Nanobody substitutions against a cyanobacterial PH domain-containing protein

A binder at this site has to cover exposed hydrophobic side chains while accommodating the acidic, basic and polar groups around them. Burying nonpolar surface generally pays, but taking water from a charged group without giving it a partner is costly. The target is a PH domain-containing protein from Cyanophyceae, possibly a single domain of it, and the binder is a 118-residue nanobody. Every structure here is predicted, and every outcome is inferred from those predictions rather than measured.

Target sequence: MTTHFPQFALNFATGSASFSLSPEAAQQWHKALQILLERLKIRSRQQPQEPVEFRYPTEDFSLEMFCNPNIWAGPHAAKVLVTLKTKVLRLSTEVEFSRLQEDLSQYLESLT

Starting nanobody: EVQLVESGGRLVRTGGSLRLSCAASGSISSFDYVGWFRQAPGKEREVVALINLLVDTPWHADFVKGRFTISRDNAKNTVYLQMNSLKPEDTAVYYCAAFYIRSTPDYWGQGTQVTVSS

Numbering runs sequentially along each chain and follows no antibody scheme. Each variant is built on and compared with the reference, meaning the best design so far.

Variant 1 combines p.Asn52Trp in CDR2 with p.Ile101Tyr in CDR3. The starting nanobody cannot be placed reliably on the target, so neither old residue has assignable contacts. The pair underperforms in silico and is dropped. Its placement is also uncertain, and neither aromatic can be blamed individually.

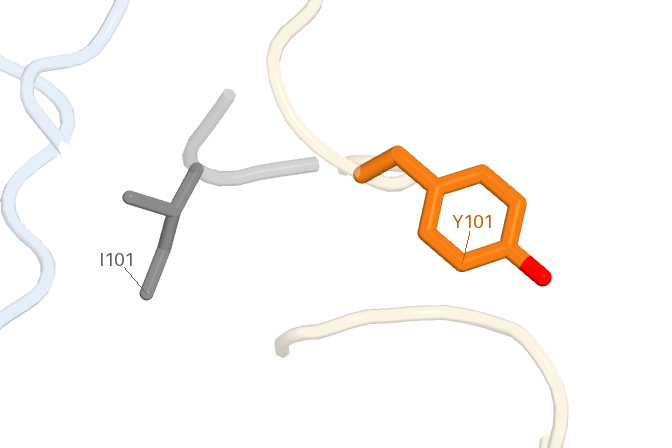
Close-up of p.Ile101Tyr with the old binder laid onto the new pose, old side chain gray and new orange; target residues, blue in close-ups, are too distant to draw. Only one of the repeated predictions is pictured each time, with dashes for its possible hydrogen bonds; the text goes by what most predictions agree on, which may be fewer bonds.

Variant 2 makes p.Phe99Ile in CDR3, exchanging a ring with unknown partners for a branched aliphatic group. It comes out behind in the prediction, with no dependable binding geometry to explain why.

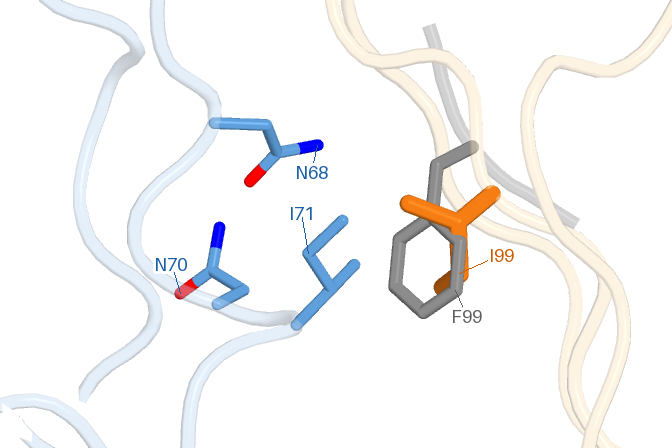
Close-up of p.Phe99Ile with target Asn68, Asn70 and Ile71.

Variant 3 replaces the same ring with a small polar amide, p.Phe99Asn. This is computed to be unfavorable. The complex remains unsettled, so a need for the ring is only a guess.

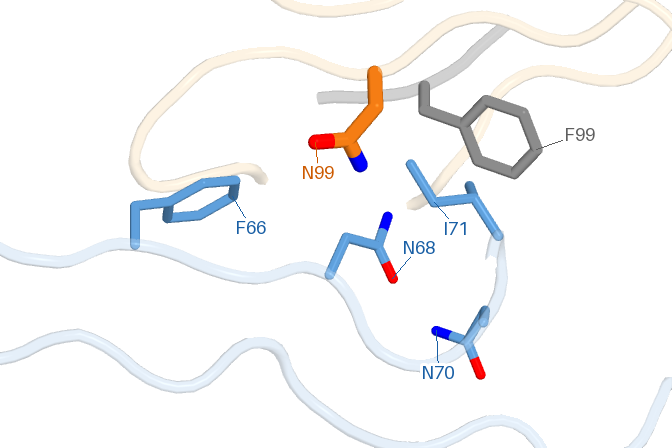
Close-up of p.Phe99Asn with target Phe66, Asn68, Asn70 and Ile71.

Variant 4 carries p.Arg102Lys in CDR3, again without known contacts. The prediction is essentially unchanged, and the start remains the reference. Keeping the positive charge may suffice, though an uncertain pose makes this weak evidence.

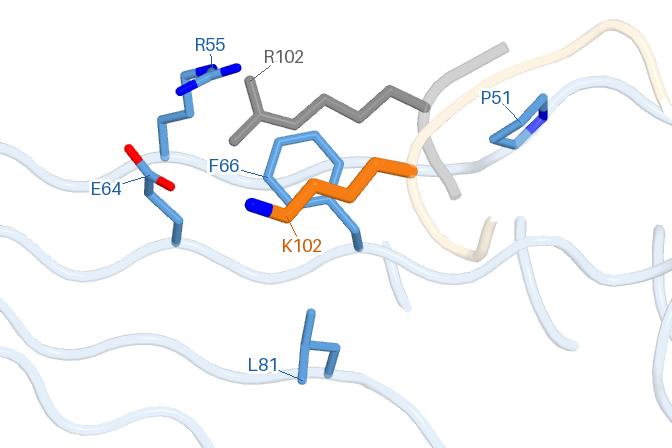
Close-up of p.Arg102Lys with target Pro51, Arg55, Glu64, Phe66 and Leu81.

Variant 5 makes p.Val55Ile, adding one carbon to a CDR2 side chain whose partners are undefined. It outperforms the start in silico by a wide margin and becomes the reference. The nanobody now has a credible pose, with Ile55 against the target's strand residues Leu81 and Ser92. The longer branch plausibly reaches a surface that valine covers poorly.

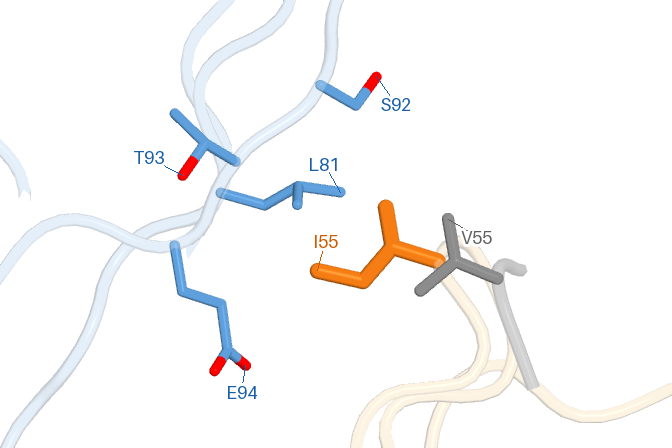
Close-up of p.Val55Ile with target Leu81, Ser92, Thr93 and Glu94.

Variant 6 applies p.Phe99Ile to this reference, where Phe99 rests on Ile71 in a target helix. The substitution is expected to hurt badly. The well-defined pose disappears, suggesting that the ring helps seat CDR3 in this background.

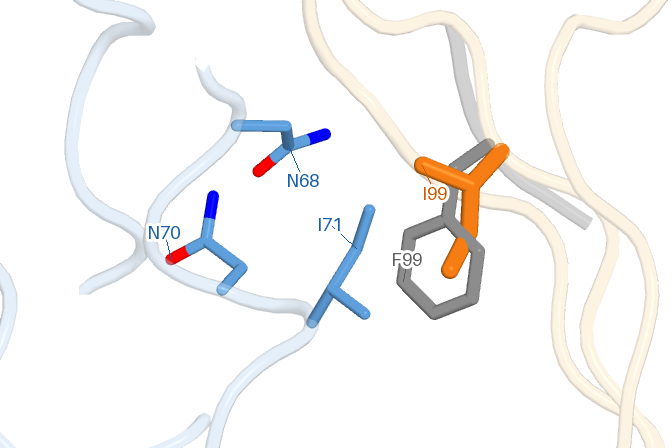
Close-up of p.Phe99Ile with target Asn68, Asn70 and Ile71.

Variant 7 pairs p.Arg102Glu with p.Thr104Val in CDR3. Arg102 lies against target Phe66, close to the like charge of target Arg55, while Thr104 only grazes target Gln49, Glu50, Pro51 and Asn70. The variant is far inferior by the score. Glu102 keeps the Phe66 contact but sits near target Glu53, and Val104 grazes the same residues as threonine. Charge reversal may simply introduce a different repulsion, although losing the threonine hydroxyl could also matter.

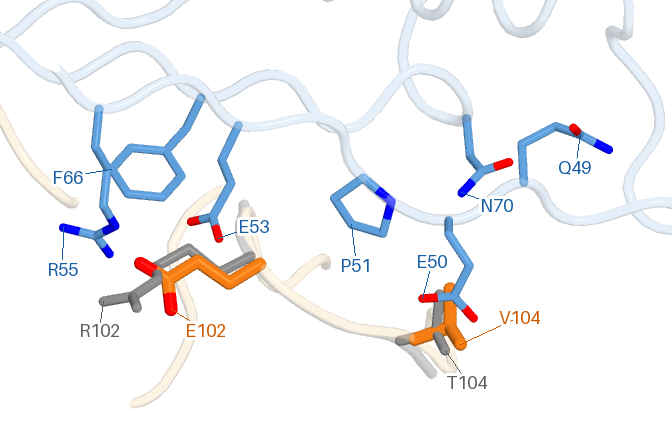
Close-up of p.Arg102Glu and p.Thr104Val with target Gln49, Glu50, Pro51, Glu53, Arg55, Phe66 and Asn70.

Variant 8 makes p.Asp106His in CDR3, where the aspartate hydrogen-bonds to Asn68 in a target loop. It comes out far behind in the prediction. His106 finds no lasting partner, and binder Ile101 loses contact with target Cys67, although the backbone of binder Ser103 gains a hydrogen bond to Asn68. The loop appears to rearrange without recovering what the aspartate supplies.

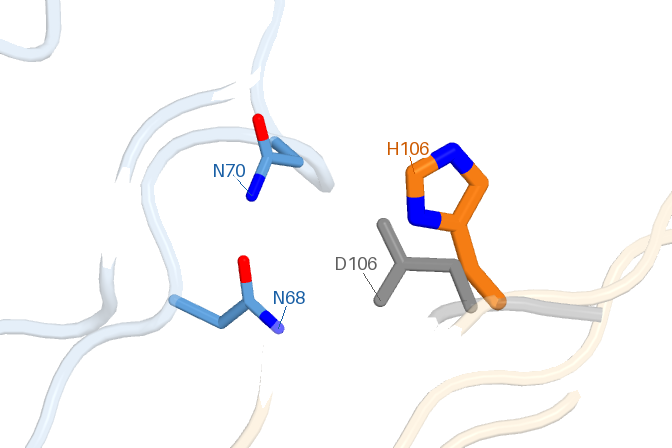
Close-up of p.Asp106His with target Asn68 and Asn70.

Variant 9 introduces p.Pro58Thr at a CDR2 position with no persistent target contact. It is computed to be favorable and is carried forward. Thr58 also stays off the target, but binder Thr104 now settles against target Glu50, while binder Asn52 stops packing against target Glu94. Removing proline's backbone restraint may let the nanobody adjust, though the contacts do not establish a cause.

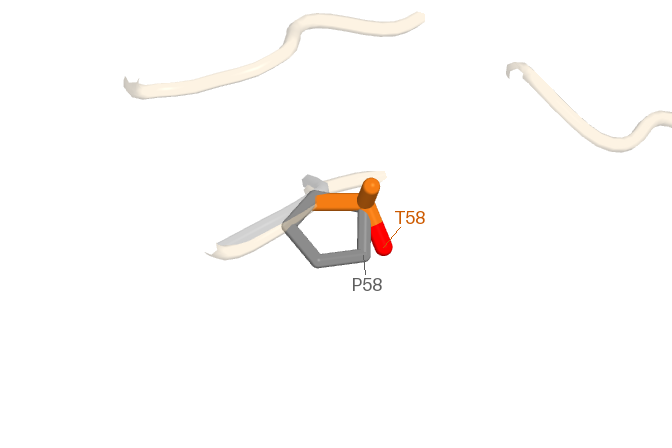
Close-up of p.Pro58Thr, with no target residue near enough to draw.

Variant 10 makes p.Phe99Ile with Ile55 and Thr58 in place, and with the old ring still meeting target Ile71. It underperforms heavily in silico. Ile99 touches Ile71 too, so the contacts alone do not explain the loss.

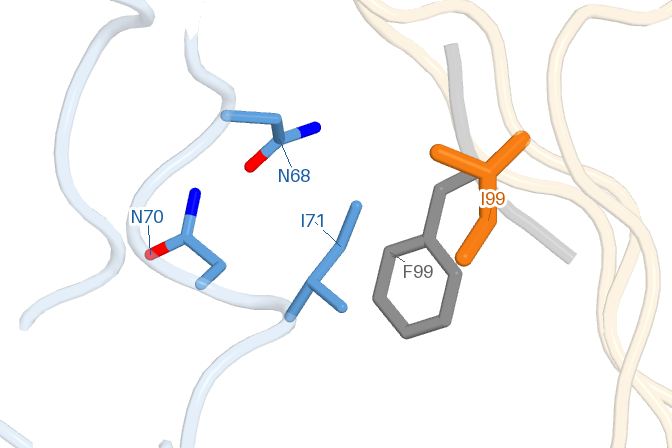
Close-up of p.Phe99Ile with target Asn68, Asn70 and Ile71.

Variant 11 combines p.Ile101Leu and p.Thr104Pro. Ile101 nestles against target Phe66, Cys67 and Leu81, and Thr104 against target Glu50. Together the substitutions are expected to hurt. Leu101 keeps Phe66 and Cys67 but loses Leu81, Pro104 retains Glu50, and binder Glu44 parts from target Arg43. Either the altered branching or a stiffer loop could be responsible.

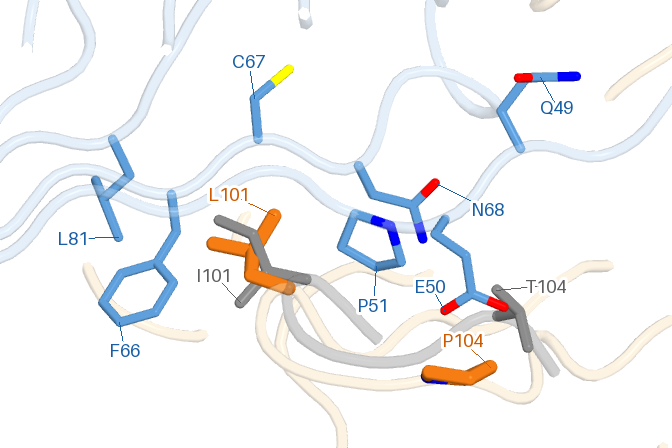
Close-up of p.Ile101Leu and p.Thr104Pro with target Gln49, Glu50, Pro51, Phe66, Cys67, Asn68 and Leu81.

Variant 12 carries p.Arg102Trp, replacing the cation beside target Phe66 and Arg55 with a large aromatic group. This is computed to be strongly unfavorable. Trp102 still meets Phe66, but binder Glu44 loses target Arg43 and binder Thr104 loses target Glu50. The position may need a flexible, positive side chain more than extra ring surface.

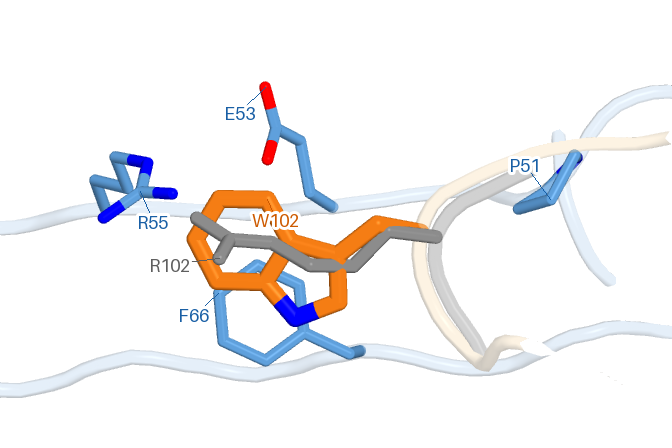
Close-up of p.Arg102Trp with target Pro51, Glu53, Arg55 and Phe66.

Variant 13 joins p.Phe99Ile with p.Pro105Glu in CDR3. Phe99 contacts target Ile71, whereas Pro105 has no consistent partner. The pair is far superior by the score and becomes the reference. Ile99 keeps the Ile71 contact, Glu105 makes no stable contact, and binder Ile55 extends its packing to target Thr93. Only Glu105 distinguishes this from variant 10, so it accounts for the reversal, perhaps by freeing the loop to accommodate isoleucine. Whether it would help alongside Phe99 is untested.

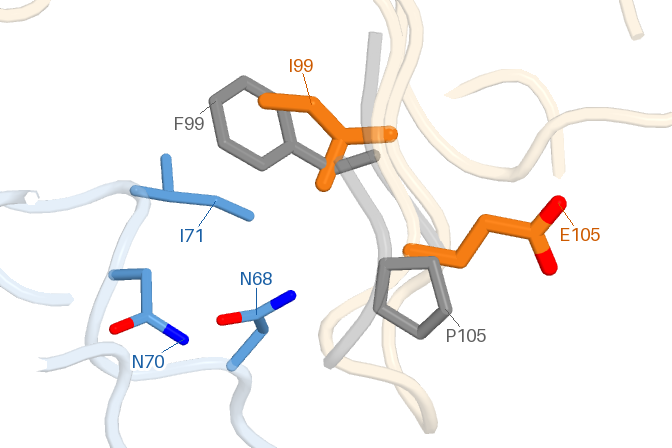
Close-up of p.Phe99Ile and p.Pro105Glu with target Asn68, Asn70 and Ile71.

Variant 14 makes p.Arg102Ser. In the current reference, Arg102 forms a salt bridge with target Glu53 while remaining against target Phe66 and near target Arg55. Serine comes out far behind in the prediction. It preserves the Phe66 contact but loses the bridge, suggesting that attraction to Glu53 outweighs repulsion from Arg55. That reading also fits the lysine, glutamate and tryptophan results.

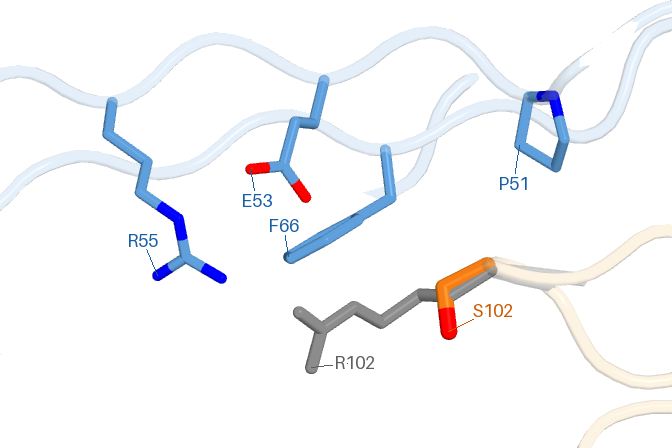
Close-up of p.Arg102Ser with target Pro51, Glu53, Arg55 and Phe66.

Variant 15 introduces p.Tyr33Trp in CDR1, where tyrosine leans on target Ile71 and hydrogen-bonds to target Glu94. The change is expected to hurt greatly, and the nanobody can no longer be placed reliably. Tryptophan is bulkier and lacks the hydroxyl, so it probably cannot serve both partners.

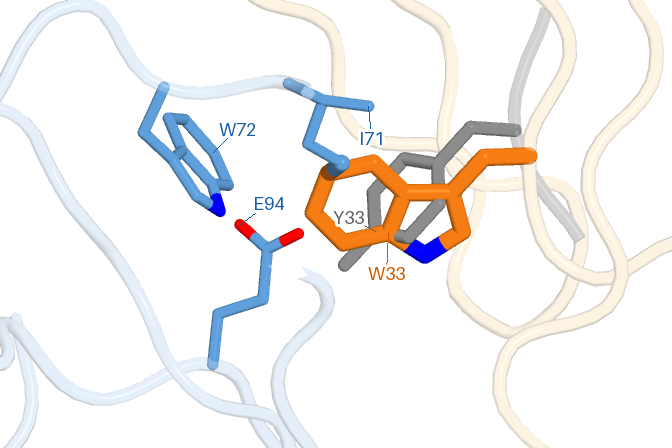
Close-up of p.Tyr33Trp with target Ile71, Trp72 and Glu94.

Variant 16 makes p.Tyr100Leu at a CDR3 residue whose backbone hydrogen-bonds to target Asn68. It is markedly inferior by the score. Leu100 retains that bond, leaving the result unexplained by target contacts; the ring may support the loop's own shape.

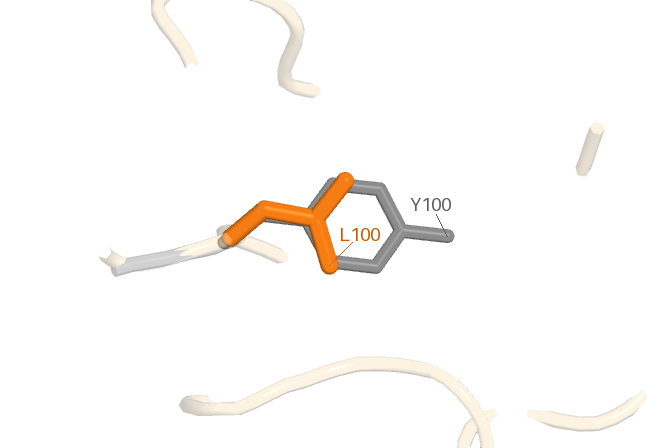
Close-up of p.Tyr100Leu, with no target residue near enough to draw.

Variant 17 carries p.Thr104Arg, where threonine rests against target Glu50. It underperforms sharply in silico. Arg104 keeps that contact and adds a salt bridge to Glu50, so the contacts offer no obvious reason. The cost of confining and desolvating a long charged side chain may exceed the gain.

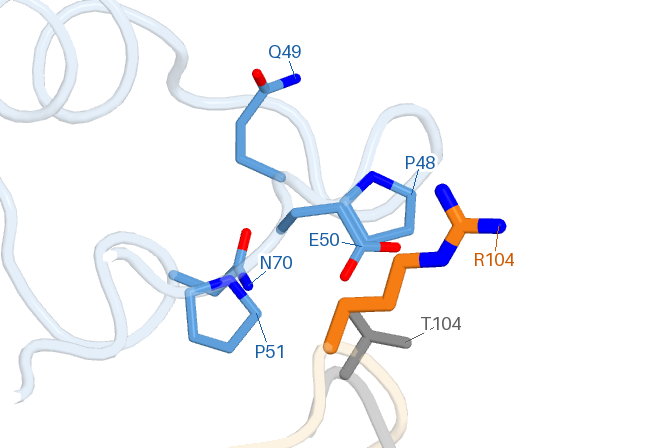
Close-up of p.Thr104Arg with target Pro48, Gln49, Glu50, Pro51 and Asn70.

The best design overall is variant 13, carrying p.Val55Ile, p.Pro58Thr, p.Phe99Ile and p.Pro105Glu. It comes out far ahead of the start in the prediction, with a confidently modelled interface.

Final nanobody: EVQLVESGGRLVRTGGSLRLSCAASGSISSFDYVGWFRQAPGKEREVVALINLLIDTTWHADFVKGRFTISRDNAKNTVYLQMNSLKPEDTAVYYCAAIYIRSTEDYWGQGTQVTVSS

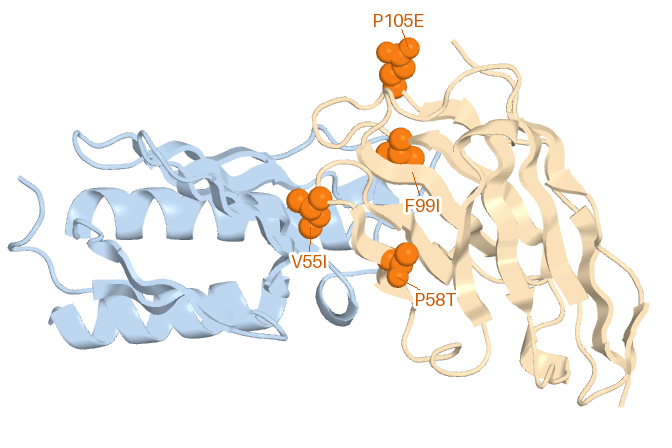
The whole final complex, target pale blue and binder pale orange, with side chains that differ from the start as orange spheres.

The predictions favor a binder that covers this target with closely fitted hydrophobic side chains. Binder Ile55 lies across target Leu81, Ser92 and Thr93, and binder Ile101 across target Phe66, Cys67 and Leu81. Binder Tyr33, Leu50, Trp59 and Ile99 together cover target Ile71 and Trp72.

Around those contacts, the predictions favor specific polar partners: binder Tyr33 and Asn52 hydrogen-bonding to target Glu94, a long cation at binder position 102 reaching target Glu53, and the backbones of binder Tyr100 and Ser103 meeting target Asn68. They also favor keeping the binder's Tyr100 ring, compact Thr104 and Asp106, although the aspartate has no steady target contact in the final model.

Replacing the binder's prolines with Thr58 and Glu105 is expected to help, probably indirectly, and Ile99 is favored only in the company of Glu105. The changes the predictions argue against include tryptophan at binder position 33, loss of the positive charge at 102 and arginine at 104, even though it offers an extra salt bridge.